An aspartate on a loop, third in a run of four acidic residues, marks this site on the small subunit of nitrite reductase (NAD(P)H) from Dietzia. The binder is a nanobody, numbered sequentially along its chain. All structures and effects on binding here are computed rather than measured.

Target: MGRRAPRRDRRLPGRRLIPGRGVAALLPDGRQVAVYKIDDDEVRALCNIDPVARAAVMSRGLVGDRAGEPAVISPIGKQAYALADGRGLDDPSHGLSVFPARVAADGTVFVATQPAVRHARVIAA

Starting binder: QVQLQESGGGLVQAGGSLTLSCAVSGLTSRSYYIGWFRQAPGKEREFVAAISLLFGSTYYTDSVKGRFTISRDNAKNTVFLQMNSLKPEDTAVYYCAAGASSSAGRVSNPERYNYWGQGTQVTVSS

Here is the predicted structure of the unmutated complex.
């Protein structure tokens, strides 16, 4: 039985990402993240669980803005969350944890396995 | 209306350090990259580093990775380029530039940047 190696990154092929759309990915600890392509060099990775709807749906959310702030909007509850720090723009008591993510020169997307901006974890109902 | 002002250039010996600053004004949103480019005499302008003002993501050309660090001070709308372990080939006029996040192309492409500073001279002596 091999020892579990610490994984620092989850890898995704960048060509599967469409600007303005999310893709769900599973991290080694069982967390789901939604990964959004912003442009050729920028991706955002946030928790896939909408804490208001209590459902793993944020990868199906629409990327847009609220009053000039880039946001993702839940497909179920219509709640908006800031892409920069995950805070709830309609209900500040809720937020989406934000995971460091980057695009390599070859287009590969790396997503950290631990969040850099933490919000309360919510288990999907 | 967007204005960029570089400062911090000068003469430094090889192996030394220098910090460049880019004061940014006139932006109507935070959806911009701020990039540093440099141009040596007789050469084309080349990409050095960039930072997303909105997300904080950083980008570097290979020849400066591990030696240069780009950062920002959100309170002052200032972007910094910390240059360590300077080499004579780093000698150039350094420009900061601003380009919208929605622009097409890589952040390393100078054509995606709409606003440019006047430049600051960095000279690295042997």
């Amino acid at each position: 039985m091999g020892r579990r190696a610490p994984r620092r990154d989850r890898r995704l092929p960048g060509r599967r990402l469409i600007p303005g759309r999310g893709v769900a990915a599973l991290l080694p600890d069982g967390r789901q993240v939604a990964v959004y392509k912003i442009d050729d060099d920028e991706v955002r990775a946030l928790c896939n669980i909408d804490p208001v709807a209590r459902a793993a749906v944020m990868s199906r959310g629409l990327v847009g803005d609220r009053a000039g702030e880039p946001a993702v909007i839940s497909p179920i509850g219509k709640q908006a969350y800031a892409l920069a720090d995950g805070r709830g723009l309609d209900d500040p008591s809720h937020g989406l944890s934000v995971f460091p993510a980057r695009v390599a020169a070859d287009g590969t997307v790396f997503v950290a396995t631990q969040p850099a901006v933490r919000h309360a974890r919510v288990i999907a109902a | 209306q967007v204005q960029l002002q570089e400062s911090g250039g000068g003469l430094v010996q090889a192996g030394g350090s220098l910090t460049l600053s880019c004061a940014v004004s006139g932006l109507t949103s935070r959806s911009y990259y701020i990039g540093w480019f440099r141009q040596a005499p007789g050469k084309e302008r080349e990409f050095v580093a960039a930072i997303s003002l909105l997300f904080g993501s950083t980008y570097y050309t290979d020849s400066v990775k591990g030696r240069f660090t780009i950062s920002r001070d959100n309170a002052k709308n200032t972007v910094f380029l910390q240059m360590n372990s300077l080499k004579p080939e780093d000698t150039a006029v350094y420009y900061c530039a601003a380009g919208a996040s929605s622009s097409a192309g890589r952040v390393s492409n100078p054509e995606r940047y709409n606003y440019w500073g006047q430049g600051t001279q960095v000279t690295v002596s042997s």

Each mutant edits the template, the best binder so far.

## Mutant 1

Does binding survive lysine in place of Leu54 and serine in place of Arg106?

Result: No, predicted binding weakens sharply, and no reliable pose emerges. Leu54 rested on target Pro70, while Arg106 paired with target Asp41 and hydrogen-bonded to nearby backbone. Either loss could be responsible.

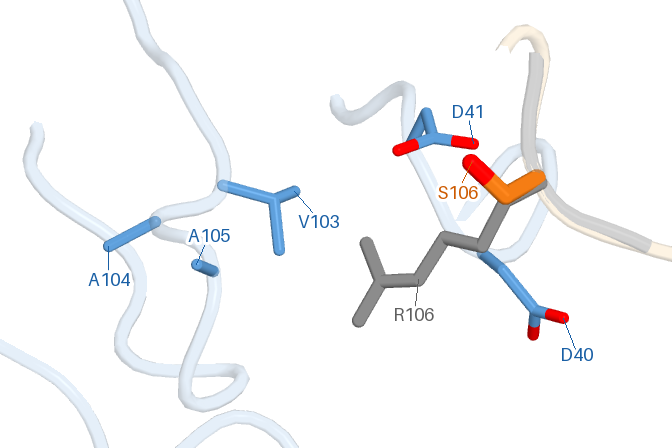
Serine (orange) in place of Arg106 (gray), on the template's pose, near target Asp40 and Asp41 (blue). Throughout, dashed lines are the polar contacts of just the one model drawn; only those that persist from model to model count as bonds in the text.

## Mutant 2

What happens with phenylalanine in place of Leu54 and aspartate in place of Asn114?

Result: Modelled binding gets much weaker, with no dependable pose. The ring may crowd target Pro70. Asn114 had no steady contact, but aspartate adds negative charge against an acidic partner.

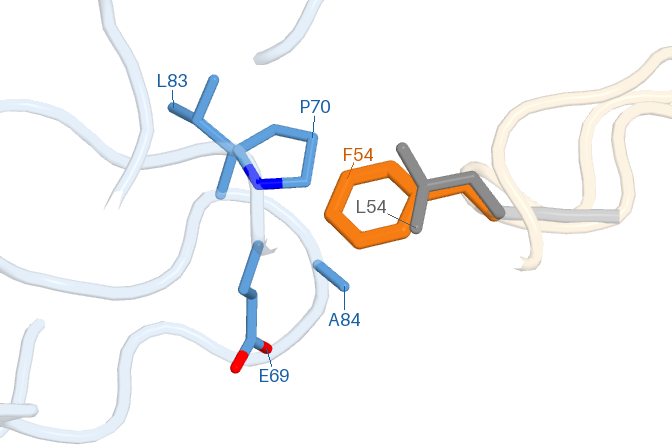
Phenylalanine in place of Leu54, on the template's pose, near target Pro70.

## Mutant 3

Claim: methionine in place of Phe55 and alanine in place of Ser101 make a better binder. Agree or disagree?

Result: Disagree; predicted binding is far worse and the pose uncertain. Phe55 lay against target Ile38, Glu42, Arg44, Leu83 and Ala84, a patch that may prefer a flat ring. Ser101 only grazed target Asp39.

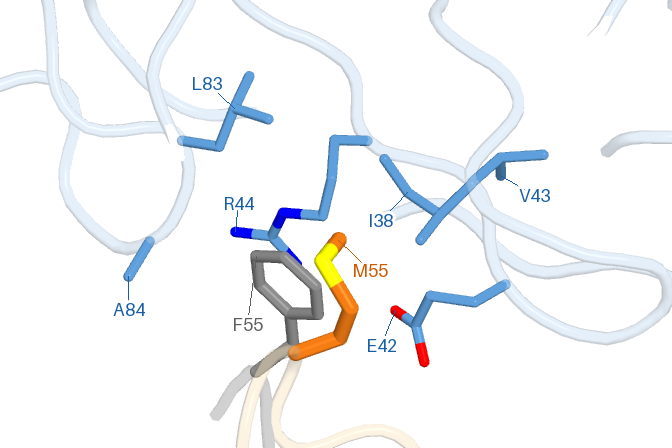
Methionine in place of Phe55, on the template's pose, near target Ile38 and Leu83.

## Mutant 4

How do arginine in place of Ser31 and tryptophan in place of Tyr33 affect affinity?

Result: Predicted affinity increases greatly, and this becomes the template. Ser31 merely brushed target Pro70, whereas arginine reaches target Asp65 for a salt bridge. Tryptophan keeps tyrosine's hydrogen bond to target Asp39 and spreads its larger ring over Asp41 and Glu42. Hydrogen bonds elsewhere rearrange, and both CDR1 edits may contribute.

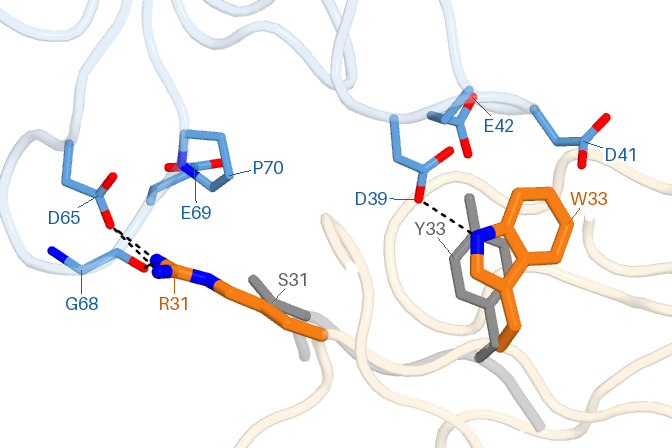
Arginine and tryptophan in place of Ser31 and Tyr33, near target Asp39, Glu42 and Asp65.

## Mutant 5

What affinity change is expected from glycine in place of Ala104 and leucine in place of Arg112?

Result: A large predicted decrease, without a trustworthy pose. Leucine cannot keep arginine's salt bridge to target Asp39. Ala104 hardly met target Asp40, but glycine may loosen CDR3.

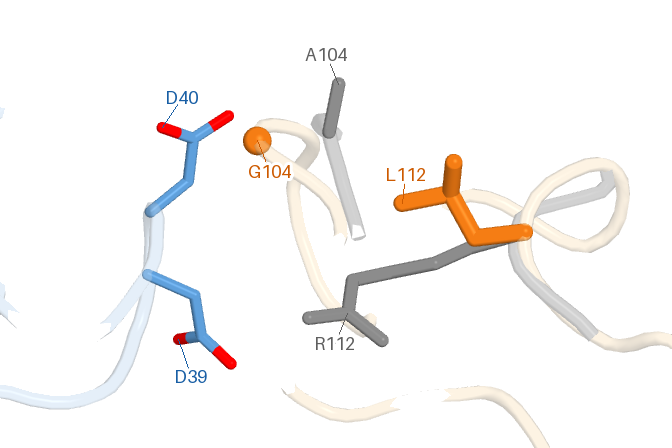
Glycine and leucine in place of Ala104 and Arg112, on the template's pose, near target Asp39 and Asp40.

## Mutant 6

Does binding drop with methionine in place of Phe55 and phenylalanine in place of Tyr59?

Result: Yes, computed binding drops steeply. Methionine keeps most of the ring's contacts but misses target Ala84. Lacking a hydroxyl, Phe59 loses the hydrogen bonds to the backbone of target Asp41 and Val103, along with packing against Arg102.

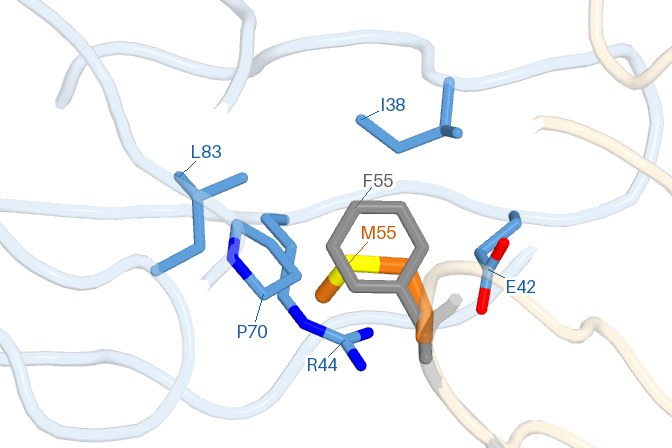
Methionine in place of Phe55, the template overlaid, near target Arg44 and Leu83.

## Mutant 7

Does binding survive serine in place of Arg31 and glycine in place of Ser102 intact?

Result: No, it is predicted to weaken greatly. The salt bridge to target Asp65 disappears, while Gly102 retains serine's backbone hydrogen bond to target Asp39. That points to Arg31, though added loop flexibility may also matter.

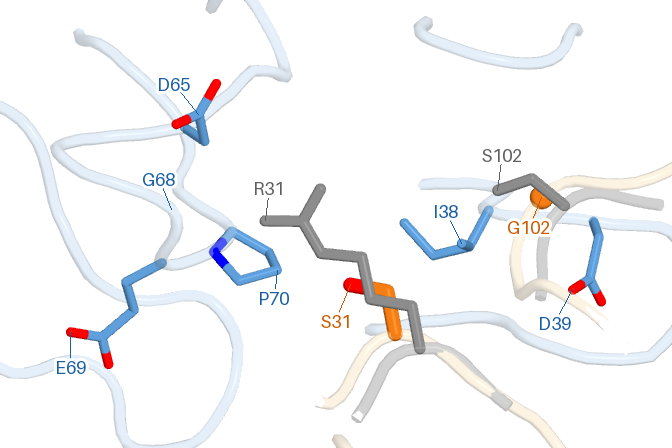
Serine and glycine in place of Arg31 and Ser102, near target Asp65 and Asp39.

## Mutant 8

What happens with serine in place of Arg30 and lysine in place of Arg112?

Result: Predicted binding improves, and both edits join the template. Position 30 has no steady contact either way, and Lys112 gives up the salt bridge to target Asp39. Binder Ser101 and Arg106 gain hydrogen bonds as Ser52 and Ser102 lose theirs, so the contacts offer no clear explanation.

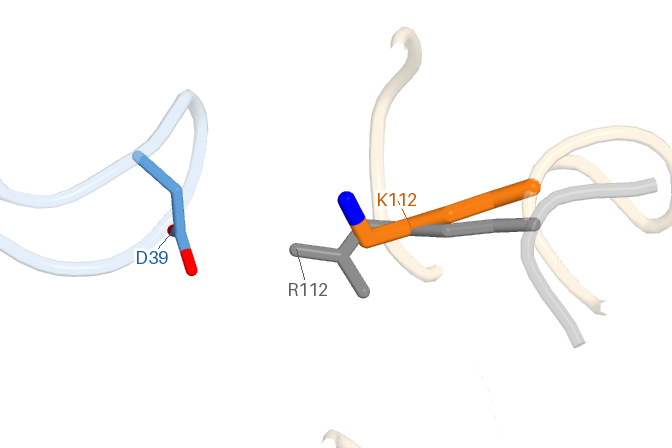
Lysine in place of Arg112, near target Asp39.

## Mutant 9

Claim: glycine in place of Ser57 and tyrosine in place of Ser101 improve on the template. Agree or disagree?

Result: Disagree; modelled binding is worse. Tyrosine trades serine's hydrogen bond to target Asp39 for one to Glu42 and adds packing. Glycine loses Ser57's bond to target Glu42, which may outweigh that gain.

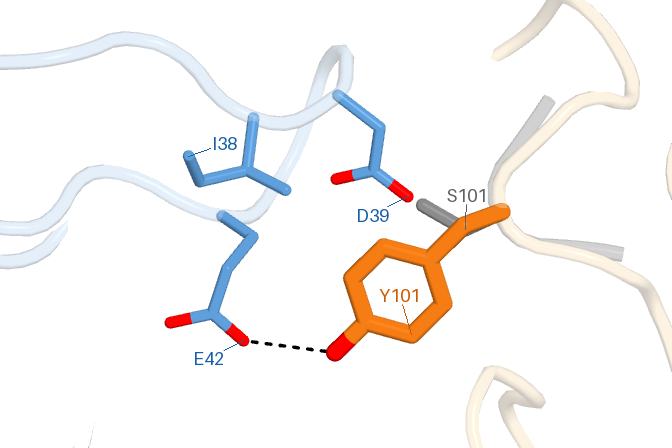
Tyrosine in place of Ser101, near target Ile38, Asp39 and Glu42.

## Mutant 10

How do tyrosine in place of Phe55 and histidine in place of Ser101 affect affinity?

Result: Computed affinity increases, and both are carried forward. Tyrosine keeps phenylalanine's contacts except target Pro70. Histidine preserves the hydrogen bond to target Asp39 and adds packing against Ile38 and Glu42, while binder Lys112 now pairs with target Asp39. Neither edit can be credited alone.

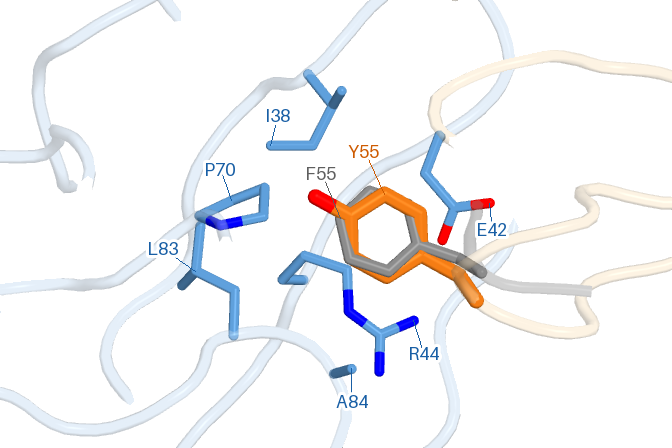
Tyrosine in place of Phe55, near target Ile38, Arg44 and Leu83.

## Mutant 11

What affinity change is expected from aspartate in place of both Tyr55 and Ser57?

Result: A steep predicted decrease, with no convincing pose. Both original residues touched target Glu42, which would probably repel the new carboxylates, and the ring's packing is sacrificed too.

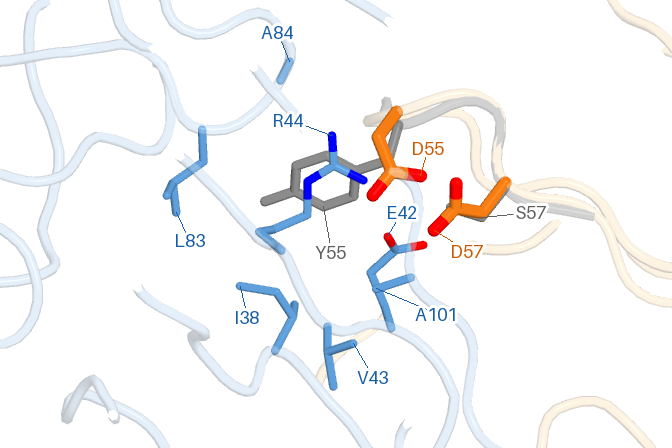
Aspartates in place of Tyr55 and Ser57, on the template's pose, near target Glu42 and Arg44.

## Mutant 12

Does binding drop with tryptophan in place of Arg31 and asparagine in place of Lys112?

Result: Yes, predicted binding drops heavily, and the binder cannot be placed reliably. Neutral side chains cannot replace the salt bridges to target Asp65 and Asp39, a likely cause.

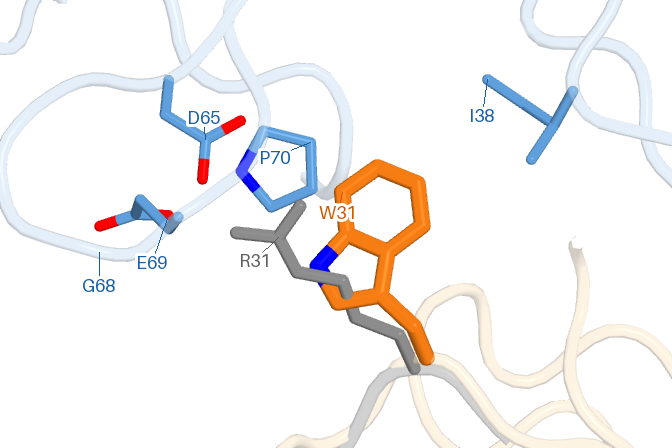
Tryptophan in place of Arg31, on the template's pose, near target Asp65 and Pro70.

## Mutant 13

Does binding survive phenylalanine in place of Tyr55 and leucine in place of Arg106?

Result: No, modelled binding weakens severely, leaving the pose unresolved. Phenylalanine served in earlier templates, so suspicion falls on losing Arg106, which paired with target Asp41 and hydrogen-bonded to the target backbone from Val103 to Ala105.

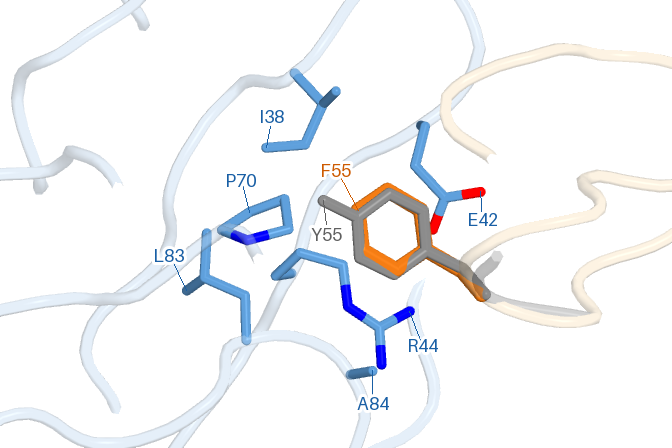
Phenylalanine in place of Tyr55, on the template's pose, near target Glu42 and Leu83.

## Mutant 14

What happens with leucine in place of Trp33 and histidine in place of Tyr55?

Result: Predicted binding gets far weaker, with no settled pose. Leucine cannot donate tryptophan's hydrogen bond to target Asp39, and the smaller, more polar histidine may suit the patch around target Leu83 poorly.

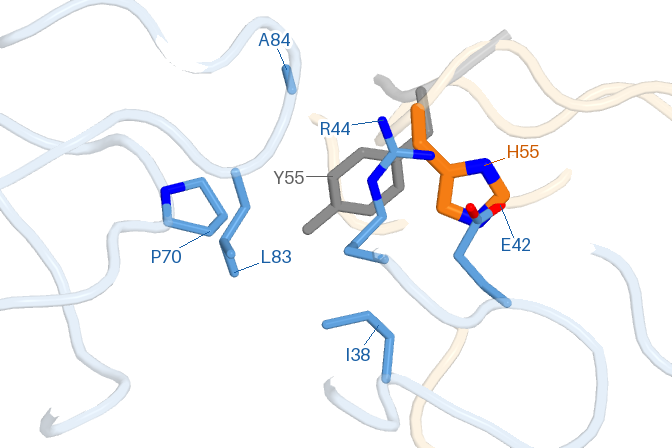
Histidine in place of Tyr55, on the template's pose, near target Ile38 and Leu83.

## Mutant 15

Claim: asparagine in place of Ser57 and aspartate in place of Gly105 make a better binder. Agree or disagree?

Result: Disagree; computed binding is much worse and the placement doubtful. Asparagine may not fit where serine bonded to target Glu42, and Asp105 brings like charge to where glycine skimmed target Asp40 and Asp41.

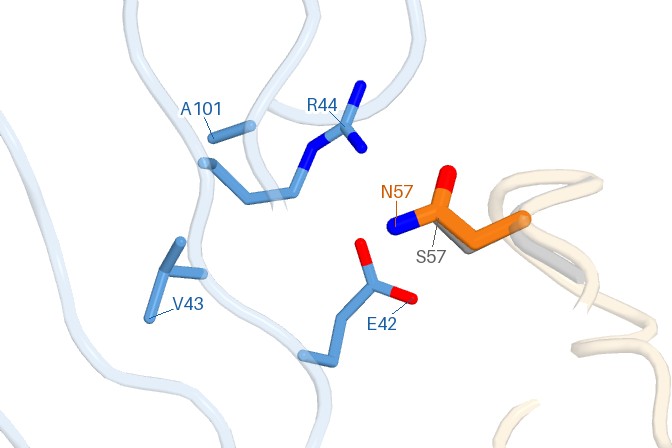
Asparagine in place of Ser57, on the template's pose, near target Glu42.

## Mutant 16

How do aspartate in place of Tyr59 and lysine in place of Val107 affect affinity?

Result: Predicted affinity decreases greatly. Lysine keeps valine's contacts with target Asp41 and adds a salt bridge. Aspartate, however, loses tyrosine's packing and its bonds to the backbone of target Asp41 and Val103, plausibly the larger effect.

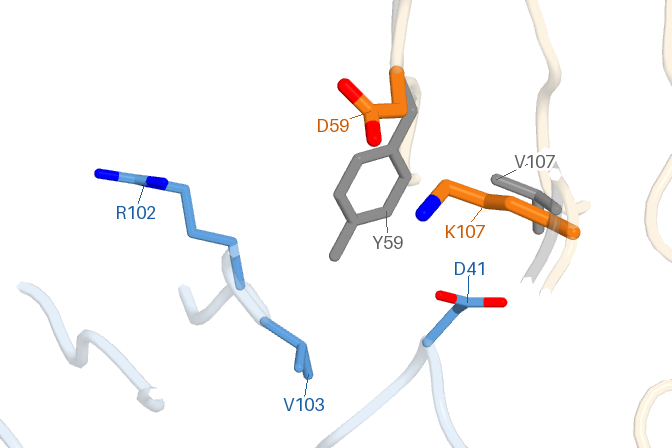
Aspartate and lysine in place of Tyr59 and Val107, near target Asp41 and Val103.

## Mutant 17

What affinity change is expected from leucine in place of Arg31 and phenylalanine in place of Tyr55?

Result: A predicted decrease. Leucine still leans on target Pro70 but cannot make arginine's salt bridge to Asp65 or its hydrogen bond to the Gly68 backbone. Phenylalanine keeps tyrosine's contacts except target Ile38.

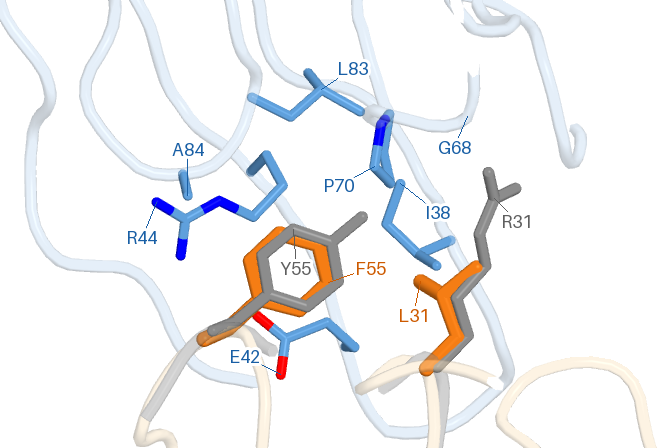
Leucine and phenylalanine in place of Arg31 and Tyr55, near target Pro70 and Ile38.

## Mutant 18

Does binding drop with histidine in place of Arg31 and asparagine in place of Tyr55?

Result: Yes, modelled binding drops sharply, and no credible pose remains. Histidine is probably too short and too seldom charged to pair with target Asp65, and asparagine has no ring to lay against target Leu83.

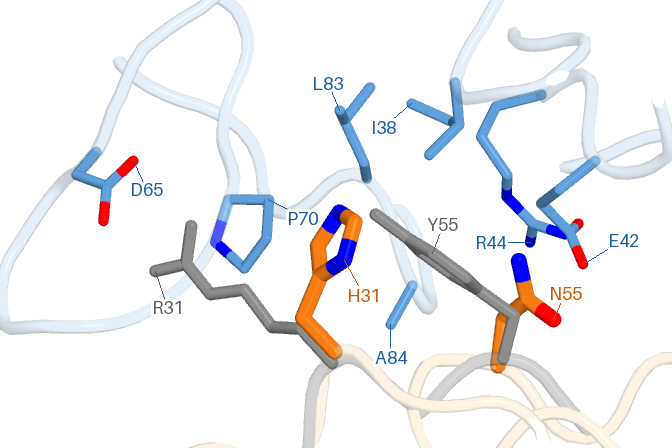
Histidine and asparagine in place of Arg31 and Tyr55, on the template's pose, near target Asp65 and Leu83.

## What the predictions favor

The best design is mutant 10, predicted to bind far better than the start: QVQLQESGGGLVQAGGSLTLSCAVSGLTSSRYWIGWFRQAPGKEREFVAAISLLYGSTYYTDSVKGRFTISRDNAKNTVFLQMNSLKPEDTAVYYCAAGAHSSAGRVSNPEKYNYWGQGTQVTVSS

It carries Ser30, Arg31, Trp33, Tyr55, His101 and Lys112 as its edits.

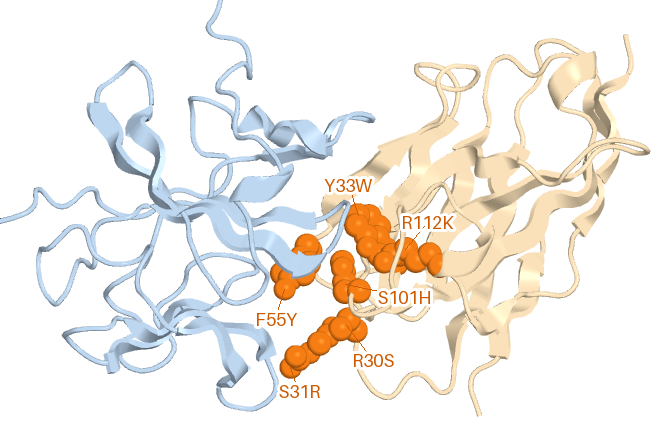
The final complex, target pale blue and binder pale orange, with side chains changed from the start as orange spheres.

The predictions favor meeting this acidic site with positive charge and hydrogen-bond donors. Binder Arg31, Arg106 and Lys112 pair with target Asp65, Asp41 and Asp39 respectively, and both arginines also reach the target's backbone.

They also favor rings. Binder position 55 does best with tyrosine or phenylalanine against the patch around target Leu83, while binder Trp33, Tyr59 and His101 each combine packing with hydrogen bonding. Smaller binder residues complete the interface: Leu54 on target Pro70, Ser57 bonded to target Glu42, and Val107 against target Asp41.

Because the edits came in pairs, individual preferences remain inferences. Still, the predictions argue against adding aspartates on the binding face, neutralizing the salt-bridging residues, shrinking or removing the ring at 55, or giving up the hydroxyls at 57 and 59.